The target is a tail fiber assembly protein from Pseudomonas.

Target sequence: MNVYAQINDAKVVEIIPPYVNESGEAVPIEQRYTPEFVQTLVDITDVNPRPLEGWTYDGSVFAAPVPYVPTAAEIIERNTQQRASLMNGAAQSMSPVMVSLQLGNATEEEVAIAKDWQGYYRALKEVDVSLAEPDWPEAPPHI

Starting binder sequence: SRRLNPEGTKAERDAREFIKHKLAKMLDAMPGGTLEEWIRLFETMERNYGVDAEETIELIEEIKRERQ

Predicted complex (target, then binder):
Amino acid sequence: MNVYAQINDAKVVEIIPPYVNESGEAVPIEQRYTPEFVQTLVDITDVNPRPLEGWTYDGSVFAAPVPYVPTAAEIIERNTQQRASLMNGAAQSMSPVMVSLQLGNATEEEVAIAKDWQGYYRALKEVDVSLAEPDWPEAPPHI
Amino acid sequence: SRRLNPEGTKAERDAREFIKHKLAKMLDAMPGGTLEEWIRLFETMERNYGVDAEETIELIEEIKRERQ
């Protein structure tokens, strides 16, 4: 019974095990998938060591993935984008309450909510984006 | 695209049972299903299995009936 690896962008994205019908008979791969999809498969039945999802395939050789190590610049960019996203979300959550505050009709609960989100927003501005694992503040509970 | 006749050849029946199983797994992976997730499901059924949208819907309804 044959085992296949589905290849996309030079990577194993799925291991396709054998399929047996109710009679215990193996169903050929060509009956299970379109011809176009079968063209993306590699028979790995006799490949040793057996490839796994995430492995690379260059047309001849399967290899275990090399661990990714981000550069300092990539870390800063990723974290800066995350901080901006969280700050934008906080601003959106504050917006209805800020209108009530400006009109002078905010409730005590709305004031408390606005203070919590403002504190979160300020904490986000202080996050060190150069750390591999920044100390992200916890967002206030939302109703 | 192809028609998966439940009363067809042995090859058609075997393919149908396999494809129905894979479809059920895809449905389980998207319990609330966004529009984008549904679009990807229909594209996958056509591209990977050769099943068009109408027959995919018929298979989905069959799966739902069997689970009741």
């Amino acid at each position: 019974m044959n085992v296949y690896a589905q290849i996309n962008d030079a990577k194993v994205v799925e291991i396709i095990p054998p399929y047996v019908n109710e009679s215990g008979e193996a169903v050929p791969i060509e009956q299970r998938y379109t011809p176009e999809f079968v063209q993306t498969l590699v028979d790995i039945t006799d490949v040793n060591p057996r490839p796994l999802e995430g492995w690379t395939y260059d047309g001849s050789v399967f290899a275990a993935p090399v661990p990714y190590v981000p550069t300092a610049a990539e870390i800063i960019e990723r974290n800066t984008q995350q901080r901006a996203s969280l700050m934008n979300g906080a601003a959106q959550s504050m917006s209805p309450v800020m209108v009530s505050l400006q009109l002078g009709n905010a409730t005590e609960e709305e004031v408390a909510i606005a203070k919590d989100w403002q504190g979160y927003y300020r904490a986000l501005k202080e996050v060190d984006v150069s750390l591999a694992e920044p100390d992200w503040p916890e967002a206030p509970p939302h109703i | 695209s192809r028609r998966l006749n439940p009363e067809g050849t042995k090859a058609e029946r075997d393919a149908r049972e396999f494809i129905k199983h894979k479809l059920a797994k895809m449905l389980d992976a998207m319990p609330g299903g966004t529009l984008e997730e549904w679009i990807r499901l229909f594209e996958t059924m056509e591209r990977n299995y050769g099943v068009d949208a109408e027959e995919t819907i018929e298979l989905i309804e069959e799966i739902k009936r069997e689970r009741q």

None of these binders has been made or tested; all structures and effects on binding are computed predictions.

Round 1 introduces N48K in the binder's second helix. All told, the variant is predicted to bind the target more strongly. N48 rests against target F37 and shares a backbone-to-backbone hydrogen bond with target T34. Lysine keeps both interactions, adds contact with target Y33 and forms a salt bridge with target E14. The gain probably reflects its two-part character: a hydrocarbon stem that can lie against aromatic rings, and a positive tip that reaches an acid. This variant becomes the parent, the best design so far and the basis for further substitutions.

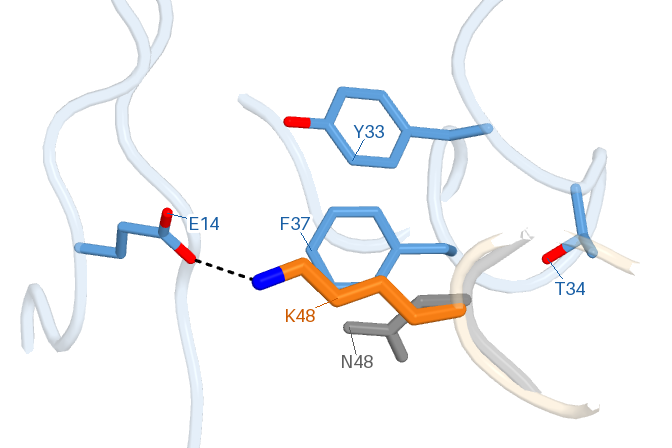
N48K with target E14, Y33, T34 and F37, showing the old side chain in gray, the new one in orange and target residues in blue. Here and below, any dashes link polar atoms that lie close in one sampled model; the discussion ignores those that don't recur across predictions.

Round 2 places A15L in the first helix. Its predicted effect on binding is strongly negative. A15 only grazes target Q31, and with leucine there the binder has no reliable modelled position on the target. A small side chain at the edge of contact may have little room to grow, so crowding is a plausible cause. The parent keeps A15.

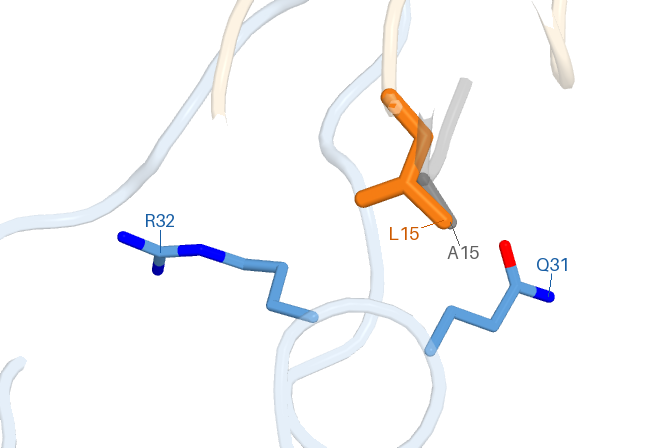
A15L with target Q31 and R32.

Round 3 makes A53I in the third helix. Here the substitution sharply lowers predicted binding. A53 has no persistent contact with the target, yet the variant yields no dependable bound arrangement. Interface contacts do not explain this, though a bulkier, branched side chain might disturb the binder's own fold. Alanine stays.

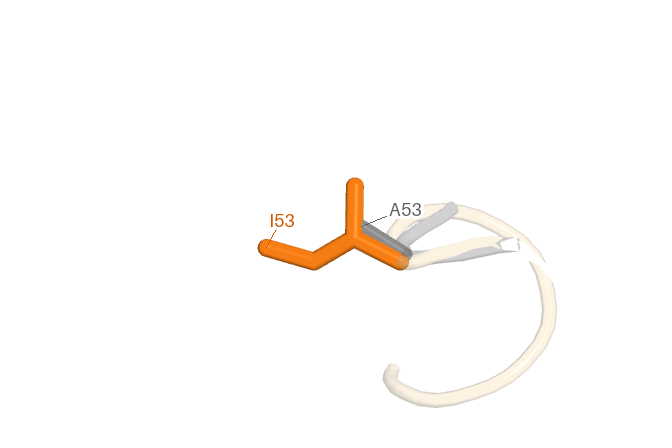
A53I, with the variant laid onto the parent's pose and no target residue close enough to draw.

Round 4 combines Y49F in the second helix with E54R/E55D in the third. Taken together, they give a variant expected to bind far more weakly. In the parent, Y49 lies against target Y33, while E54 and E55 make no lasting target contact. The variant cannot be placed on the target with confidence. A lost hydroxyl, a reversed charge and a shortened acid arrive at once, so this round cannot assign the blame. None is kept.

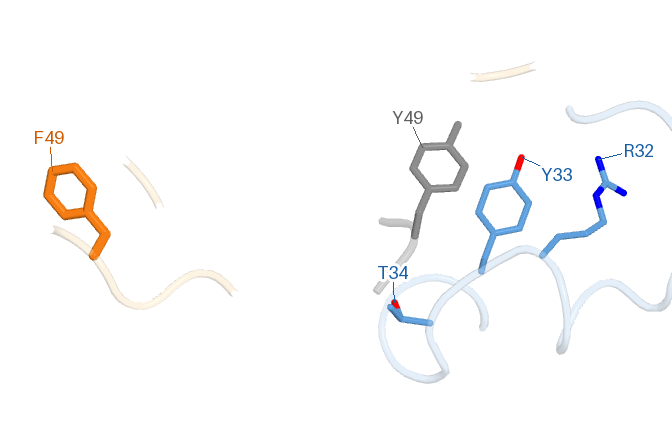
Y49F, with the variant laid onto the parent's pose beside target R32, Y33 and T34.

Round 5 brings I39E/F42Y in the second helix and E58A in the third. The effect on predicted binding is strongly positive. None of these positions engages the target steadily before or after, so contacts do not account for the gain. The second helix becomes more polar and the third gains a helix-favoring alanine, which might help the fold present its binding face. No single substitution can be credited, and all three join N48K in the new parent.

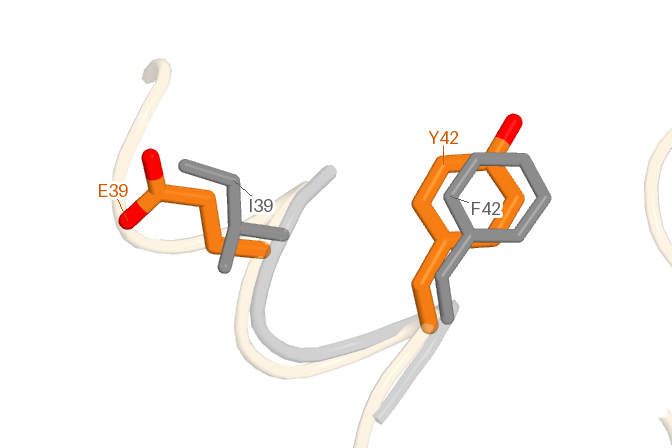
I39E and F42Y, with no target residue close enough to draw.

Round 6 tries L35R/Y49F in the second helix with K64A in the third. Here the set keeps predicted binding about steady. Binder positions 35 and 64 remain out of regular contact with the target, and F49 meets target Y33 as the tyrosine does. The altered charges find no partner across the interface, and the parent is retained.

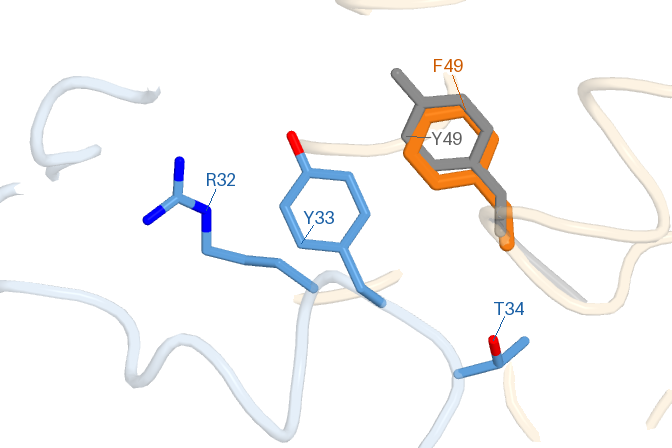
Y49F with target R32, Y33 and T34.

Round 7 takes Y49F alone. Overall, the variant is predicted to bind much as the parent does. Either ring sits against target Y33, which suggests that the contact depends on the ring and has little use for the hydroxyl. By inference, the loss in round 4 owes more to E54R, E55D or the combination, although that round had a different parent. Y49 is kept.

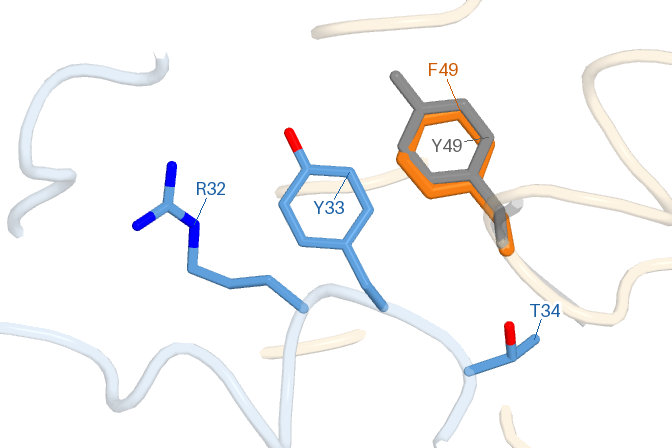
Y49F on its own, with target R32, Y33 and T34.

Round 8 reverses a charge in the second helix with E46K. The computed effect on binding is essentially neutral. Glutamate and lysine alike only skim target T34. Neither forms a salt bridge with the target, which may be why the sign of the charge matters so little. The parent is unchanged.

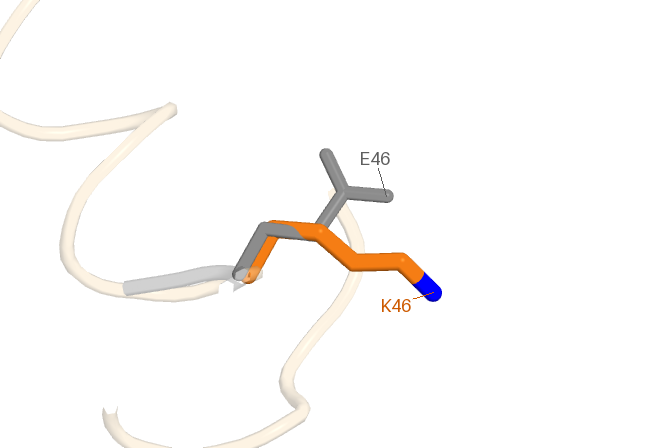
E46K, with no target residue close enough to draw.

Round 9 makes W38L, also in the second helix. Here leucine leaves predicted binding about level. Neither side chain has a stable contact with the target, and whatever the tryptophan does within the binder, a smaller hydrophobic residue appears to serve. The substitution is not adopted.

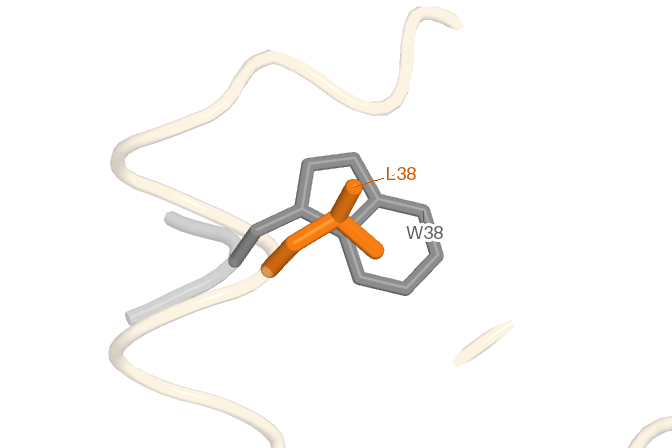
W38L, with no target residue close enough to draw.

Round 10 introduces D52N in the loop between the second and third helices. On balance, the variant is expected to bind no differently. The amide preserves roughly the shape of aspartate while removing its charge, and neither residue holds a target contact. D52 remains.

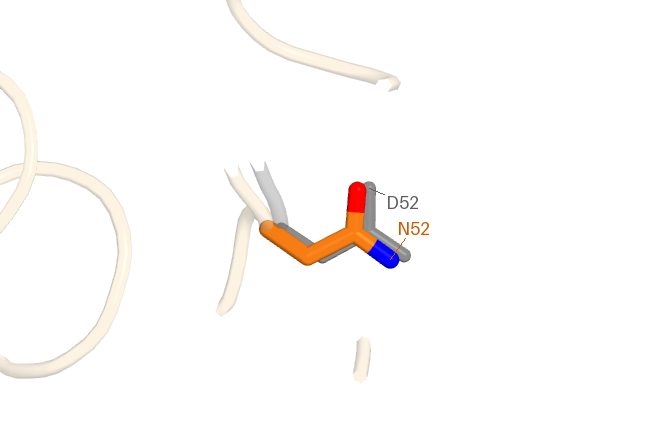
D52N, with no target residue close enough to draw.

Round 11 joins E43Q/E46K/Y49F along the second helix. Their effect on modelled binding is about neutral. Position 43 stays out of steady contact, K46 brushes target T34, and F49 preserves the contact with target Y33. Binder R47 now also leans against target F37, but neither this nor the loss of two negative charges brings an evident benefit. The parent stands.

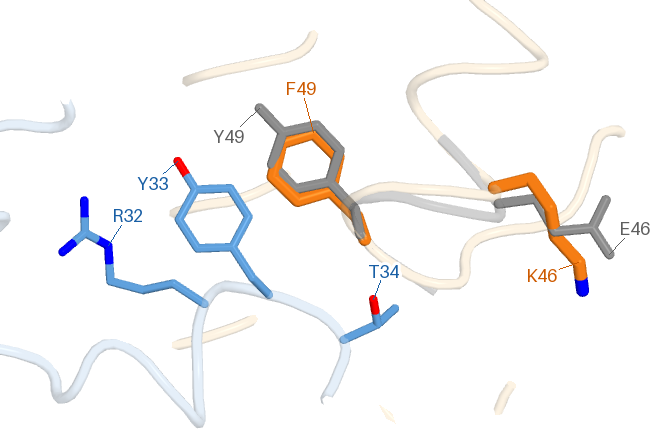
Y49F and E46K with target R32, Y33 and T34.

Round 12 makes D14F in the binder's first helix. Here the substitution greatly lowers predicted binding. D14 hydrogen-bonds to target N21 and fits against both N21 and target V27. Phenylalanine still touches N21, but it cannot make that hydrogen bond and it loses V27. Contacts with target Q31 also shift: the hydrogen bond to its backbone passes from binder R3 to R2, and A15 replaces A11 against it. The large ring seems to unseat this end of the binder from a site suited to a compact polar group. D14 is retained.

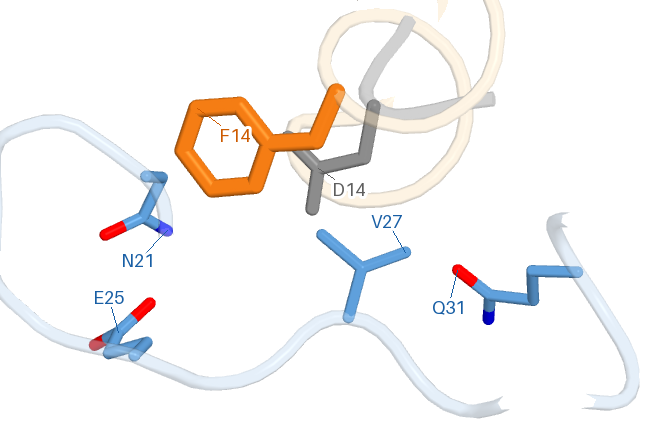
D14F with target N21, E25, V27 and Q31.

Round 13 combines K10R/F18Y in the first helix with E46Y in the second. All told, the variant is predicted to bind about as well as the parent. R10 maintains the lysine's salt bridge with target E25, and Y46, like the glutamate, scarcely reaches target T34. Y18 keeps the phenylalanine's contacts with target Y19, R32 and Y33 and adds hydrogen bonds to the latter two. These bring no net gain in this combination, perhaps because they only replace bonds to water. The set is not carried forward.

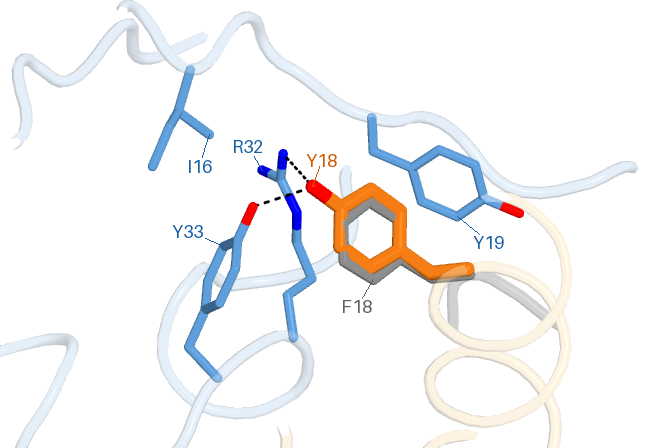
F18Y with target I16, Y19, R32 and Y33.

Round 14 pairs D14H/F18Y in the first helix with K48R in the second. The predicted effect on binding is strongly negative. R48 reproduces the lysine's interactions, including the salt bridge with target E14, and Y18 makes the same contacts as in round 13. Binder H14 keeps a hydrogen bond to target N21 but loses target V27, as F14 does. D14H is therefore the likeliest cause, although it is not isolated here. If so, a hydrogen bond is not enough, and the small size or negative charge of aspartate also matters. The parent is kept.

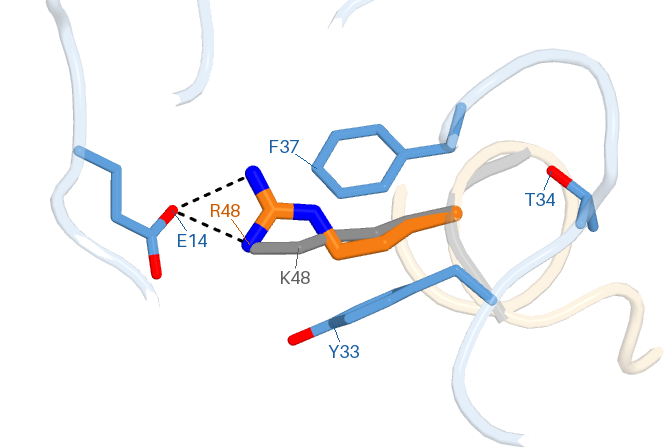
K48R with target E14, Y33, T34 and F37.

Round 15 places I19W in the first helix. Here tryptophan holds predicted binding roughly steady. I19 lies just within reach of target R32, whereas W19 hydrogen-bonds to that residue's backbone. Meanwhile binder R3 loses its hydrogen bond to the backbone of target Q31, so the two changes may offset each other. I19 stays.

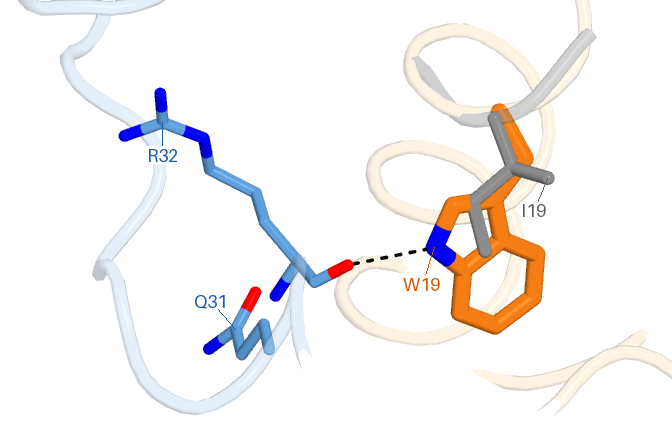
I19W with target Q31 and R32.

Round 16 combines A11L in the first helix with R47H/Y49F in the second. Altogether, the variant is expected to bind much like the parent. L11 still lies against target Q31, and F49 against target Y33. H47 preserves the backbone hydrogen bond with target T34, an interaction that apparently does not require arginine. Binder D14 comes close to the like-charged target E25, and binder R3 again loses its bond to target Q31, without an evident net cost. These substitutions are not adopted.

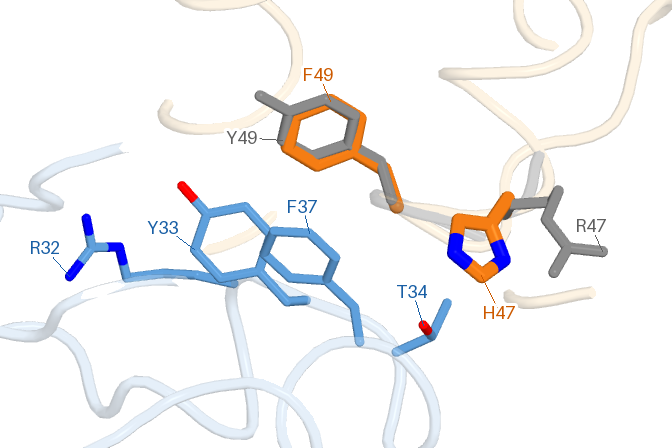
Y49F and R47H with target R32, Y33, T34 and F37.

The best design overall is the parent established in round 5, I39E/F42Y/N48K/E58A. It has a confidently modelled interface and is predicted to bind far more strongly than the starting binder.

Final binder sequence: SRRLNPEGTKAERDAREFIKHKLAKMLDAMPGGTLEEWERLYETMERKYGVDAEETIALIEEIKRERQ

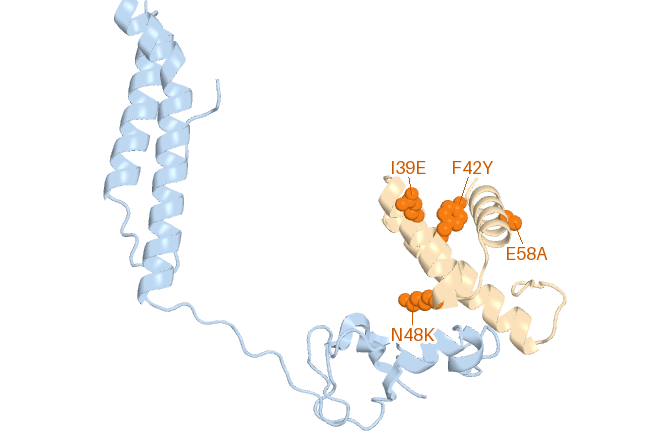
The whole final complex, with the target in pale blue, the binder in pale orange and side chains that differ from the start as orange spheres.

The predictions favor a binder that meets this target's loops and short helices with two helices of its own. On the first, they favor a compact aspartate at position 14 against target N21 and V27. Position 10 suits a positive side chain facing target E25, and position 18 an aromatic ring among target Y19, R32 and Y33. Position 11 contacts target Q31 as either alanine or leucine, while the bond from binder R3 to that residue appears dispensable.

On the second helix, the predictions favor lysine at position 48, lying along target Y33 and F37 and pairing with target E14. Backbone hydrogen bonds from binder positions 47 and 48 hold target T34, and either tyrosine or phenylalanine at 49 serves against target Y33. Away from the interface, I39E/F42Y/E58A is favored as a set.

The predictions argue against a ring at binder position 14, against enlarging A15 to leucine or A53 to isoleucine, and, less certainly, against E54R/E55D. Extra hydrogen bonds from positions 18 and 19 bring no clear predicted gain in the variants tried, so an added contact is best judged alongside what happens to the rest of the interface.